# Stepwise mutation of a nanobody against an HxlR-type helix-turn-helix protein

The binder covered a surface of the target, an HTH hxlR-type domain-containing protein from Actinomycetes, where arginine-rich helices lay beside strands and a loop bearing valine, leucine and proline side chains. The binder was a nanobody (VHH) that met this surface with its three variable loops (CDR1–3) and part of its framework.

Target sequence: MTRSRAQDPNLCGVTAAIAVIDGKWKSILLWLLESGPRRPGELRRQLPGLTEKVLTQTLREMEADGLVHREVYDVLPLRTEYSLTGFGRELSEALAPLSDWGHRRLEKLAASQPVS

Starting nanobody sequence: EVQLVESGGGVVQPGRSLRLSCAASGFTIDDYSMHWVRQAPGKGLEWIGNIDAGDTTYYNPSLKSLVTISRDDSTNTLYLQMNSLRAEDTAIYYCARRKDYDSDDIGSIEALAYWGKGTLVTVSS

All structures and changes in binding were predicted by computation, and none was verified experimentally. Each step mutated the best design so far. Residues were numbered sequentially along each chain, not by an antibody scheme.

## Step 1: Ala53Asp

Ala53Asp in CDR2 was predicted to destabilize the complex. The alanine had packed against target Lys53, and the variant could not be placed reliably on the target. Although aspartate can pair with lysine, a carboxylate may have fitted poorly here, with target Glu52 also nearby. The starting design was retained.

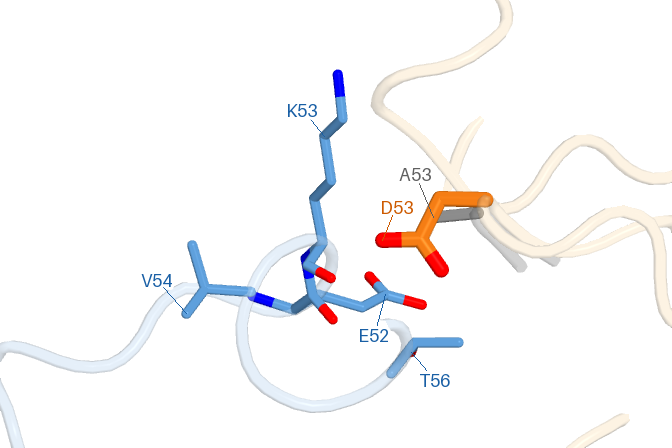
Ala53Asp overlaid on the earlier design's pose, with the old side chain gray, the new one orange, and target Glu52, Lys53, Val54 and Thr56 blue. Dashes in these pictures mark polar contacts in a single prediction; the text counts only contacts that most of the models share.

## Step 2: Asp52Ile and Tyr59Trp

Together, Asp52Ile and Tyr59Trp in CDR2 left predicted binding about the same and were not kept. Position 52 exchanged a salt bridge with target Arg60 for packing against target Thr56, while position 59 remained peripheral. At target Lys53, binder Asp31 lost its salt bridge and binder Asp30 gained a packing contact. These exchanges may have offset one another.

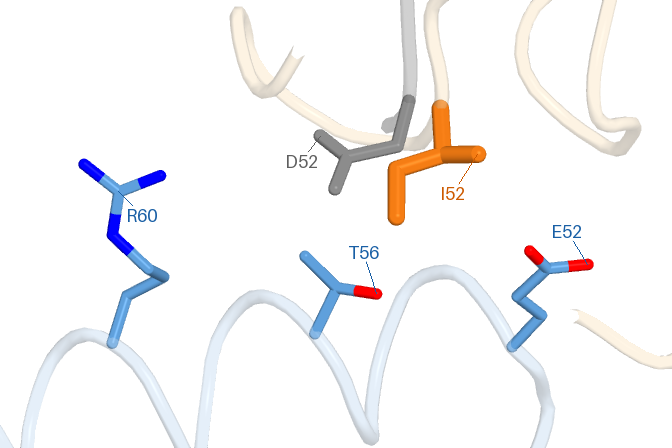
Asp52Ile with target Glu52, Thr56 and Arg60.

## Step 3: Gly54Ser

The predicted effect of Gly54Ser in CDR2 was neutral. Glycine had only grazed target Thr56, whereas serine packed against it. There was apparently room for a small side chain but little benefit, and glycine stayed.

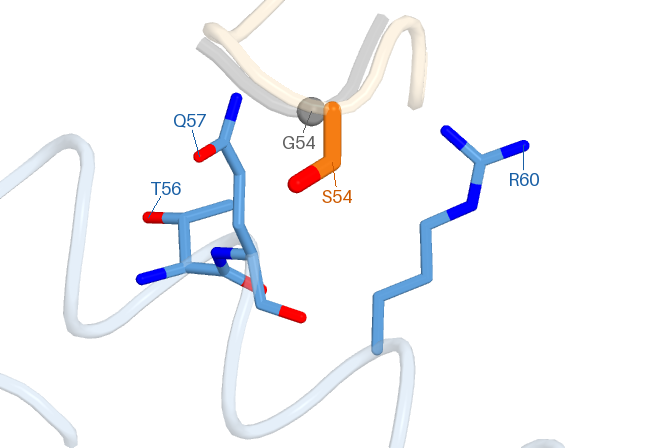
Gly54Ser with target Thr56, Gln57 and Arg60.

## Step 4: Gly54Phe

Gly54Phe left the modelled interaction about as strong as before and was not adopted. The ring reached target Lys53, Thr56 and Gln57, but packing was lost between binder Ala53 and target Lys53, and between binder Tyr101 and target Arg44. The added bulk seemed mainly to redistribute contact.

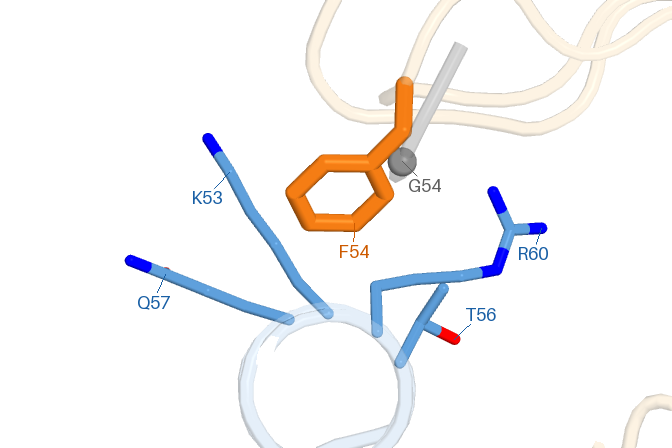
Gly54Phe with target Lys53, Thr56, Gln57 and Arg60.

## Step 5: Asp105Gly

Asp105Gly in CDR3 gave a predicted loss and was discarded. The aspartate had formed salt bridges with target Arg39 and Arg79 and packed against Pro77; no dependable bound structure emerged for the variant. Glycine probably removed useful charge pairing and may also have loosened the loop.

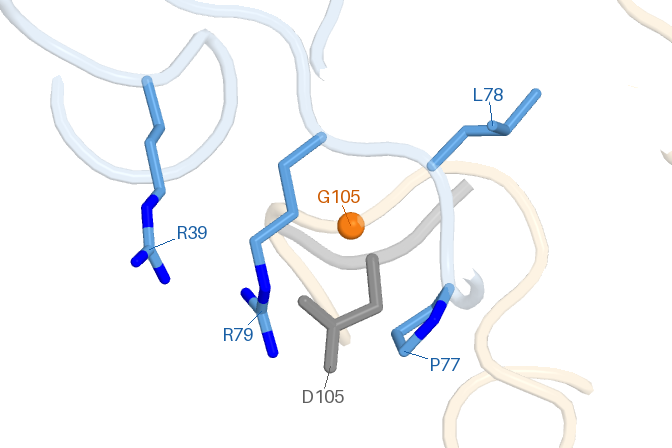
Asp105Gly with target Arg39, Pro77, Leu78 and Arg79.

## Step 6: Tyr58Phe and Asp104Pro

With Tyr58Phe in CDR2 and Asp104Pro in CDR3, the modelled interaction became weaker, and both were dropped. Tyr58 had hydrogen-bonded to target Arg70 and packed against Val72, Leu78 and Thr80. Asp104 had formed a salt bridge with target Arg45 and hydrogen bonds with Arg39 and Gly41. Phenylalanine lacks the hydroxyl, and proline lacks both the charge and a backbone NH. Either mutation could have been responsible, and the variant's position on the target was uncertain.

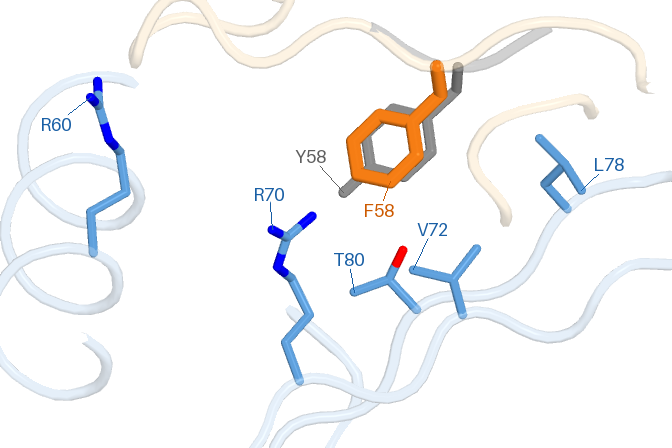
Tyr58Phe with target Arg60, Arg70, Val72, Leu78 and Thr80.

## Step 7: Tyr58Ser

Tyr58Ser had a negative predicted effect, so tyrosine stayed. The new contacts could not be established, but serine was probably too short either to reach target Arg70 or to replace the ring against Val72, Leu78 and Thr80.

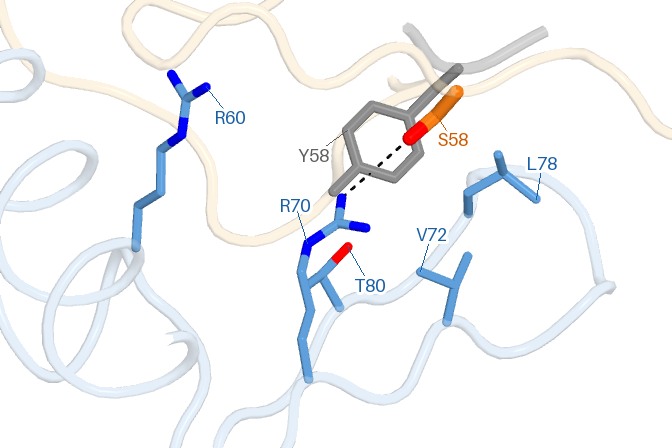
Tyr58Ser with target Arg60, Arg70, Val72, Leu78 and Thr80.

## Step 8: Tyr101Met

Tyr101Met in CDR3 produced no clear predicted change and was not kept. Tyrosine had rested against target Arg44, while the flexible methionine also touched Pro40, Glu52 and Leu55. The contacts did not explain why this broader packing brought no advantage.

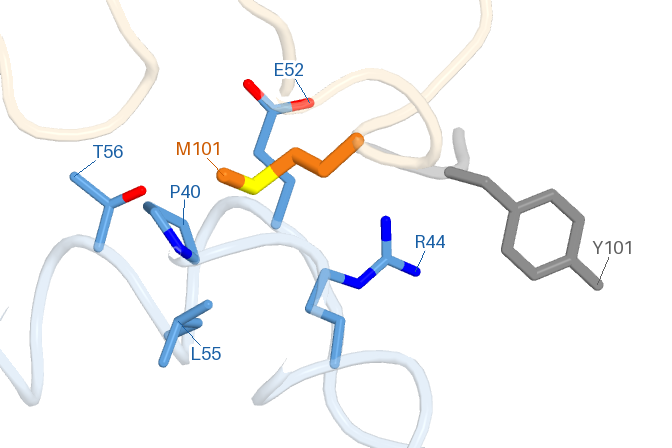
Tyr101Met with target Pro40, Arg44, Glu52 and Leu55.

## Step 9: Ser33Arg and Tyr58Glu

Ser33Arg in CDR1 and Tyr58Glu in CDR2 were jointly predicted to destabilize the complex and were rejected. Ser33 had made only marginal contact with target Glu52, and the variant yielded no reliable arrangement. Glutamate might pair with target Arg70 but would poorly replace the ring's packing, while the added arginine brought positive charge toward a basic surface. Their contributions were not separated.

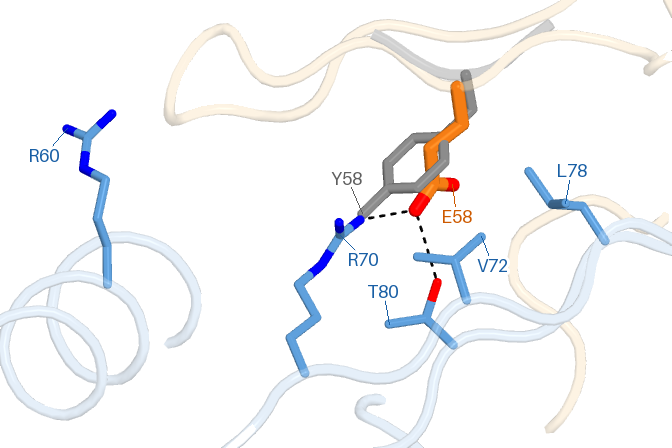
Tyr58Glu with target Arg60, Arg70, Val72, Leu78 and Thr80.

## Step 10: Ala53Gly

Ala53Gly left the predicted stability of the complex essentially unchanged, and alanine was retained. Without the methyl group, contact with target Lys53 faded, suggesting that this packing was dispensable. Target Arg60 lost its salt bridge with binder Asp52 but gained a hydrogen bond to the backbone of binder Gly54.

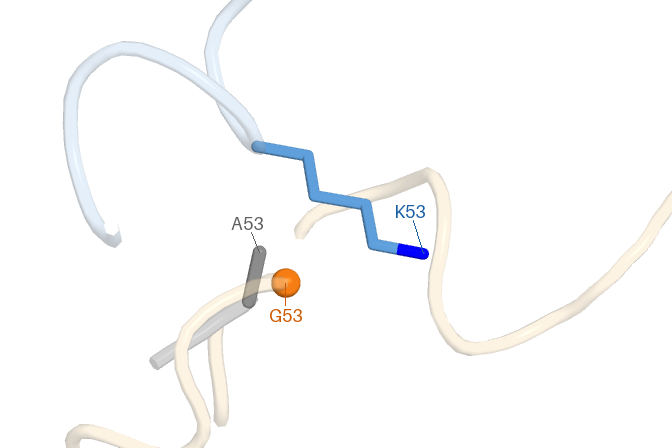
Ala53Gly with target Lys53.

## Step 11: Tyr101Ser and Ile106Lys

Tyr101Ser and Ile106Lys, both in CDR3, gave a predicted loss and were not carried forward. Tyr101 had packed against target Arg44, and Ile106 had held target Leu78 through side-chain packing and a backbone-to-backbone hydrogen bond. The variant's binding geometry was unresolved. A charged lysine would plausibly suit that leucine less well, although the serine may also have contributed.

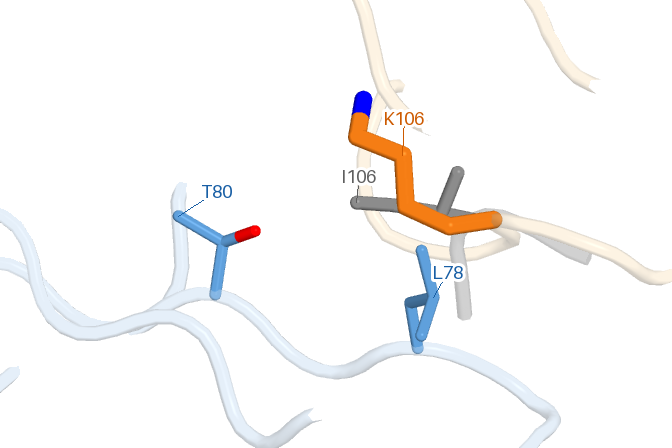
Ile106Lys with target Leu78 and Thr80.

## Step 12: Ile106Pro

Ile106Pro weakened the modelled interaction and was discarded. No trustworthy complex was obtained. Proline restricts the backbone and cannot donate a backbone hydrogen bond, so it may have disrupted both the pairing and the packing that isoleucine had made with target Leu78.

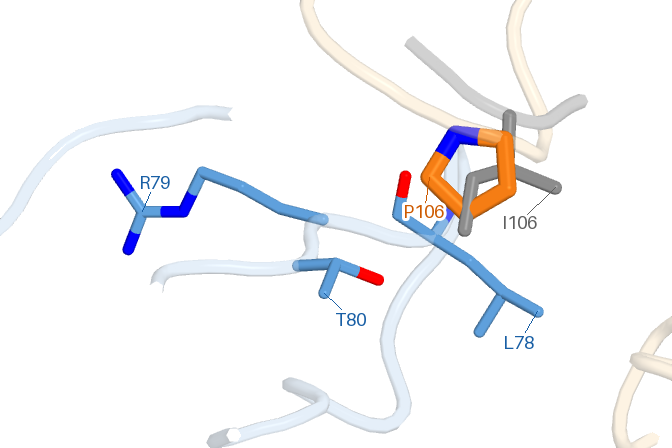
Ile106Pro with target Leu78, Arg79 and Thr80.

## Step 13: Thr56Trp

Thr56Trp in the binder's CDR2 was predicted to stabilize the complex, and the variant became the best design so far. Threonine had hydrogen-bonded to target Arg60, whereas tryptophan packed against Arg60, Glu63 and Arg70. A broad indole ring suits the long chains and flat charged groups of arginines. This packing apparently outweighed the loss of both the hydrogen bond and the salt bridge from binder Asp52 to target Arg60.

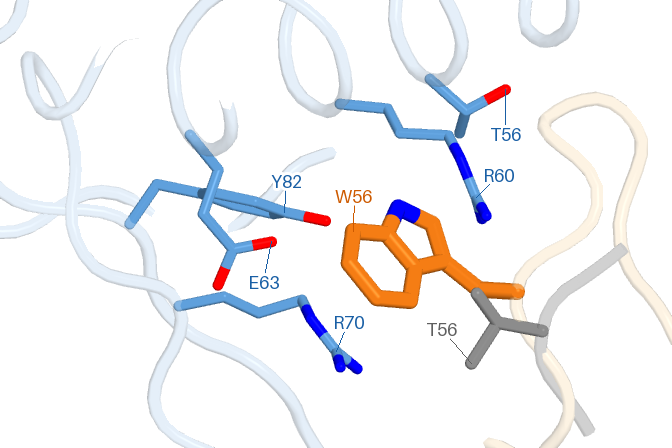
Binder Thr56Trp with target Thr56, Arg60, Glu63, Arg70 and Tyr82.

## Step 14: Asp55Gly and Tyr101Asp

Added to the Trp56 design, Asp55Gly in CDR2 and Tyr101Asp in CDR3 gave a predicted gain, and both were kept. In that design, Asp55 had only brushed target Arg60, and Tyr101 had scarcely reached target Gly41 and Arg44. The backbones of Gly55 and Asp101 now hydrogen-bonded to target Arg60 and Arg44, respectively.

Meanwhile, binder Asp104 and Asp105 lost salt bridges with target Arg39, and binder Tyr58 lost its packing against target Leu78. Glycine may have eased a favorable backbone turn, and aspartate may have suited its basic surroundings, but neither mutation was tested alone.

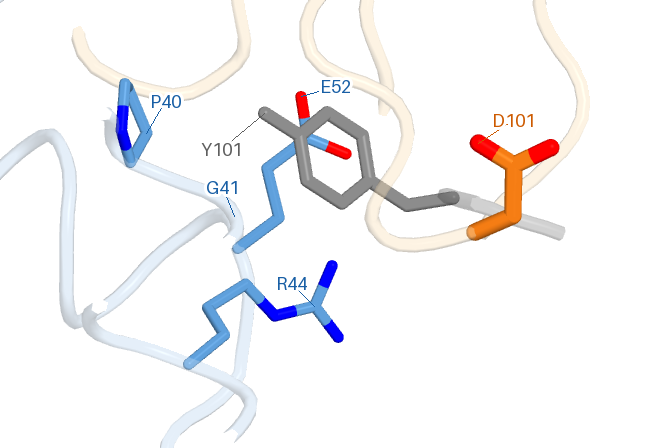
Tyr101Asp with target Pro40, Gly41, Arg44 and Glu52.

## Step 15: Glu110Asp

Glu110Asp in CDR3 had a neutral predicted effect and was not adopted. Neither residue made persistent contact with the target, and the shorter side chain preserved the charge, so the interface probably experienced little difference.

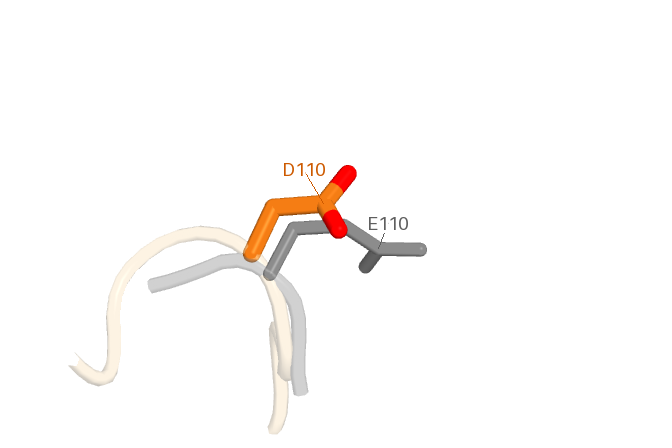
Glu110Asp, with no target residue close enough to be drawn.

## Step 16: Ala113Asp

Ala113Asp in CDR3 strengthened the modelled interaction and joined the best design so far. Neither alanine nor aspartate touched the target consistently, although binder Asp52 gained packing against target Thr56. Direct contacts did not explain the result; longer-range attraction to the basic surface or a shift in the loop remained possible.

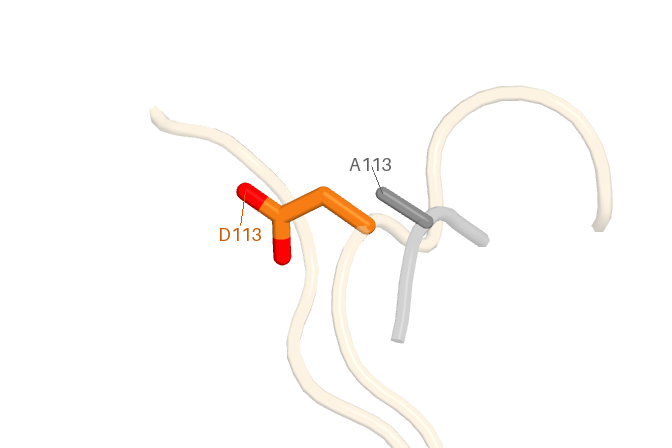
Ala113Asp, with no target residue near enough to appear.

## Step 17: Gly55Trp

Gly55Trp in CDR2 gave neither a predicted gain nor a loss, so glycine stayed. The backbone hydrogen bond to target Arg60 gave way to a glancing contact. Binder Ala53 gained a backbone hydrogen bond to target Gln57, while binder Asp52 stopped packing against target Thr56. The loop appeared to compensate, with the ring itself adding little.

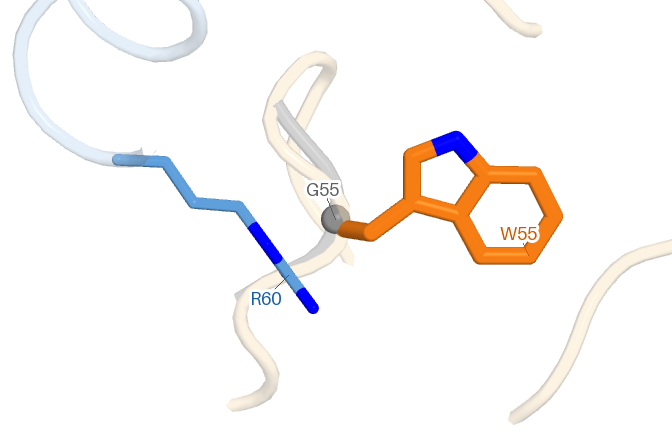
Gly55Trp with target Arg60.

## Step 18: Asp52Ser and Asp104Lys

Asp52Ser in CDR2 and Asp104Lys in CDR3 produced a large predicted loss and were rejected. Asp52 had packed against target Thr56, while Asp104 had packed against target Arg39 and hydrogen-bonded to the Gly41 backbone. The variant could not be positioned with confidence. Repulsion between the lysine and target Arg39 and Arg45 was a plausible cause, though a role for the serine was not excluded.

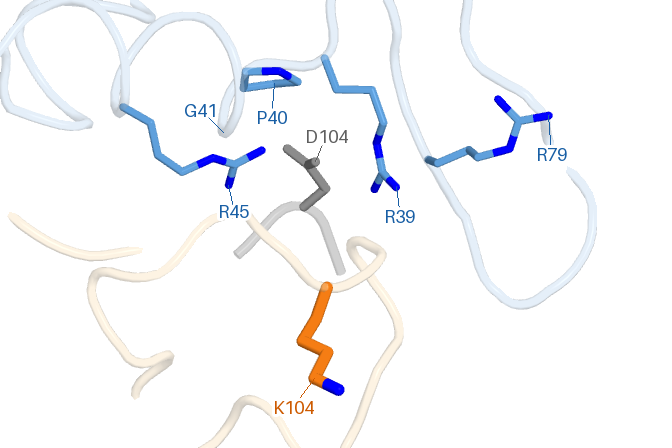
Asp104Lys with target Arg39, Pro40, Gly41, Arg45 and Arg79.

## The final design

The best design overall came from step 16 and carried Asp55Gly, Thr56Trp, Tyr101Asp and Ala113Asp. Its predicted gain over the starting design was large, and its interface was modelled with moderate confidence.

Final nanobody sequence: EVQLVESGGGVVQPGRSLRLSCAASGFTIDDYSMHWVRQAPGKGLEWIGNIDAGGWTYYNPSLKSLVTISRDDSTNTLYLQMNSLRAEDTAIYYCARRKDDDSDDIGSIEALDYWGKGTLVTVSS

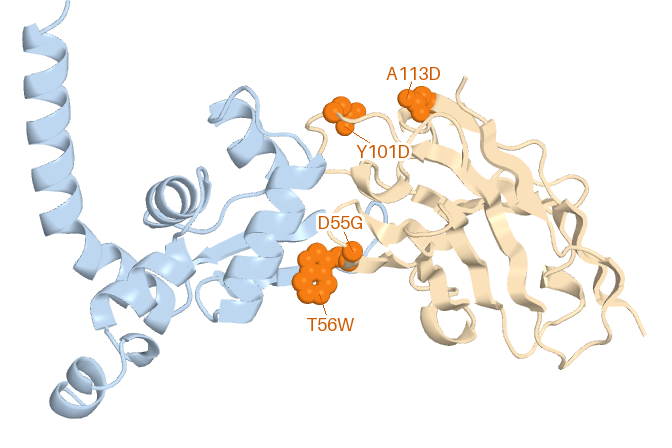
The whole final complex, with the target pale blue, the binder pale orange and the side chains that differ from the start as orange spheres.

## What the predictions favored against this target

The predictions favored an acidic CDR3 facing the target's arginines. In the final model, binder Asp100, Asp102 and Asp105 formed salt bridges with target Arg44, Arg45 and Arg79, respectively, and binder Asp104 lay against target Arg39. In CDR1, Asp30 and Asp31 paired with target Lys53. Aspartate was also favored at binder position 113, without steady contact.

Packing called for aromatic and hydrophobic side chains. Binder Trp56 covered target Arg60, Glu63 and Arg70, and binder Tyr58 combined a hydrogen bond to target Arg70 with packing against Val72, Leu78 and Thr80. Binder Ile106 engaged target Leu78 through both side chain and backbone. Framework Trp47 and Pro61 also covered target Leu76 and Leu78, but were never varied.

Binder positions 54 and 55 tolerated large rings without predicted benefit, and glycines sufficed for backbone hydrogen bonds to target Arg60. The predictions argued against aspartate at binder position 53, serine at 58, glycine at 105 and proline at 106. Every variant that added lysine or arginine also showed a predicted loss, although each carried a second mutation. Overall, the favored binder kept its CDR3 acidic, its backbone pairing at position 106 intact, and aromatic rings at positions 56 and 58.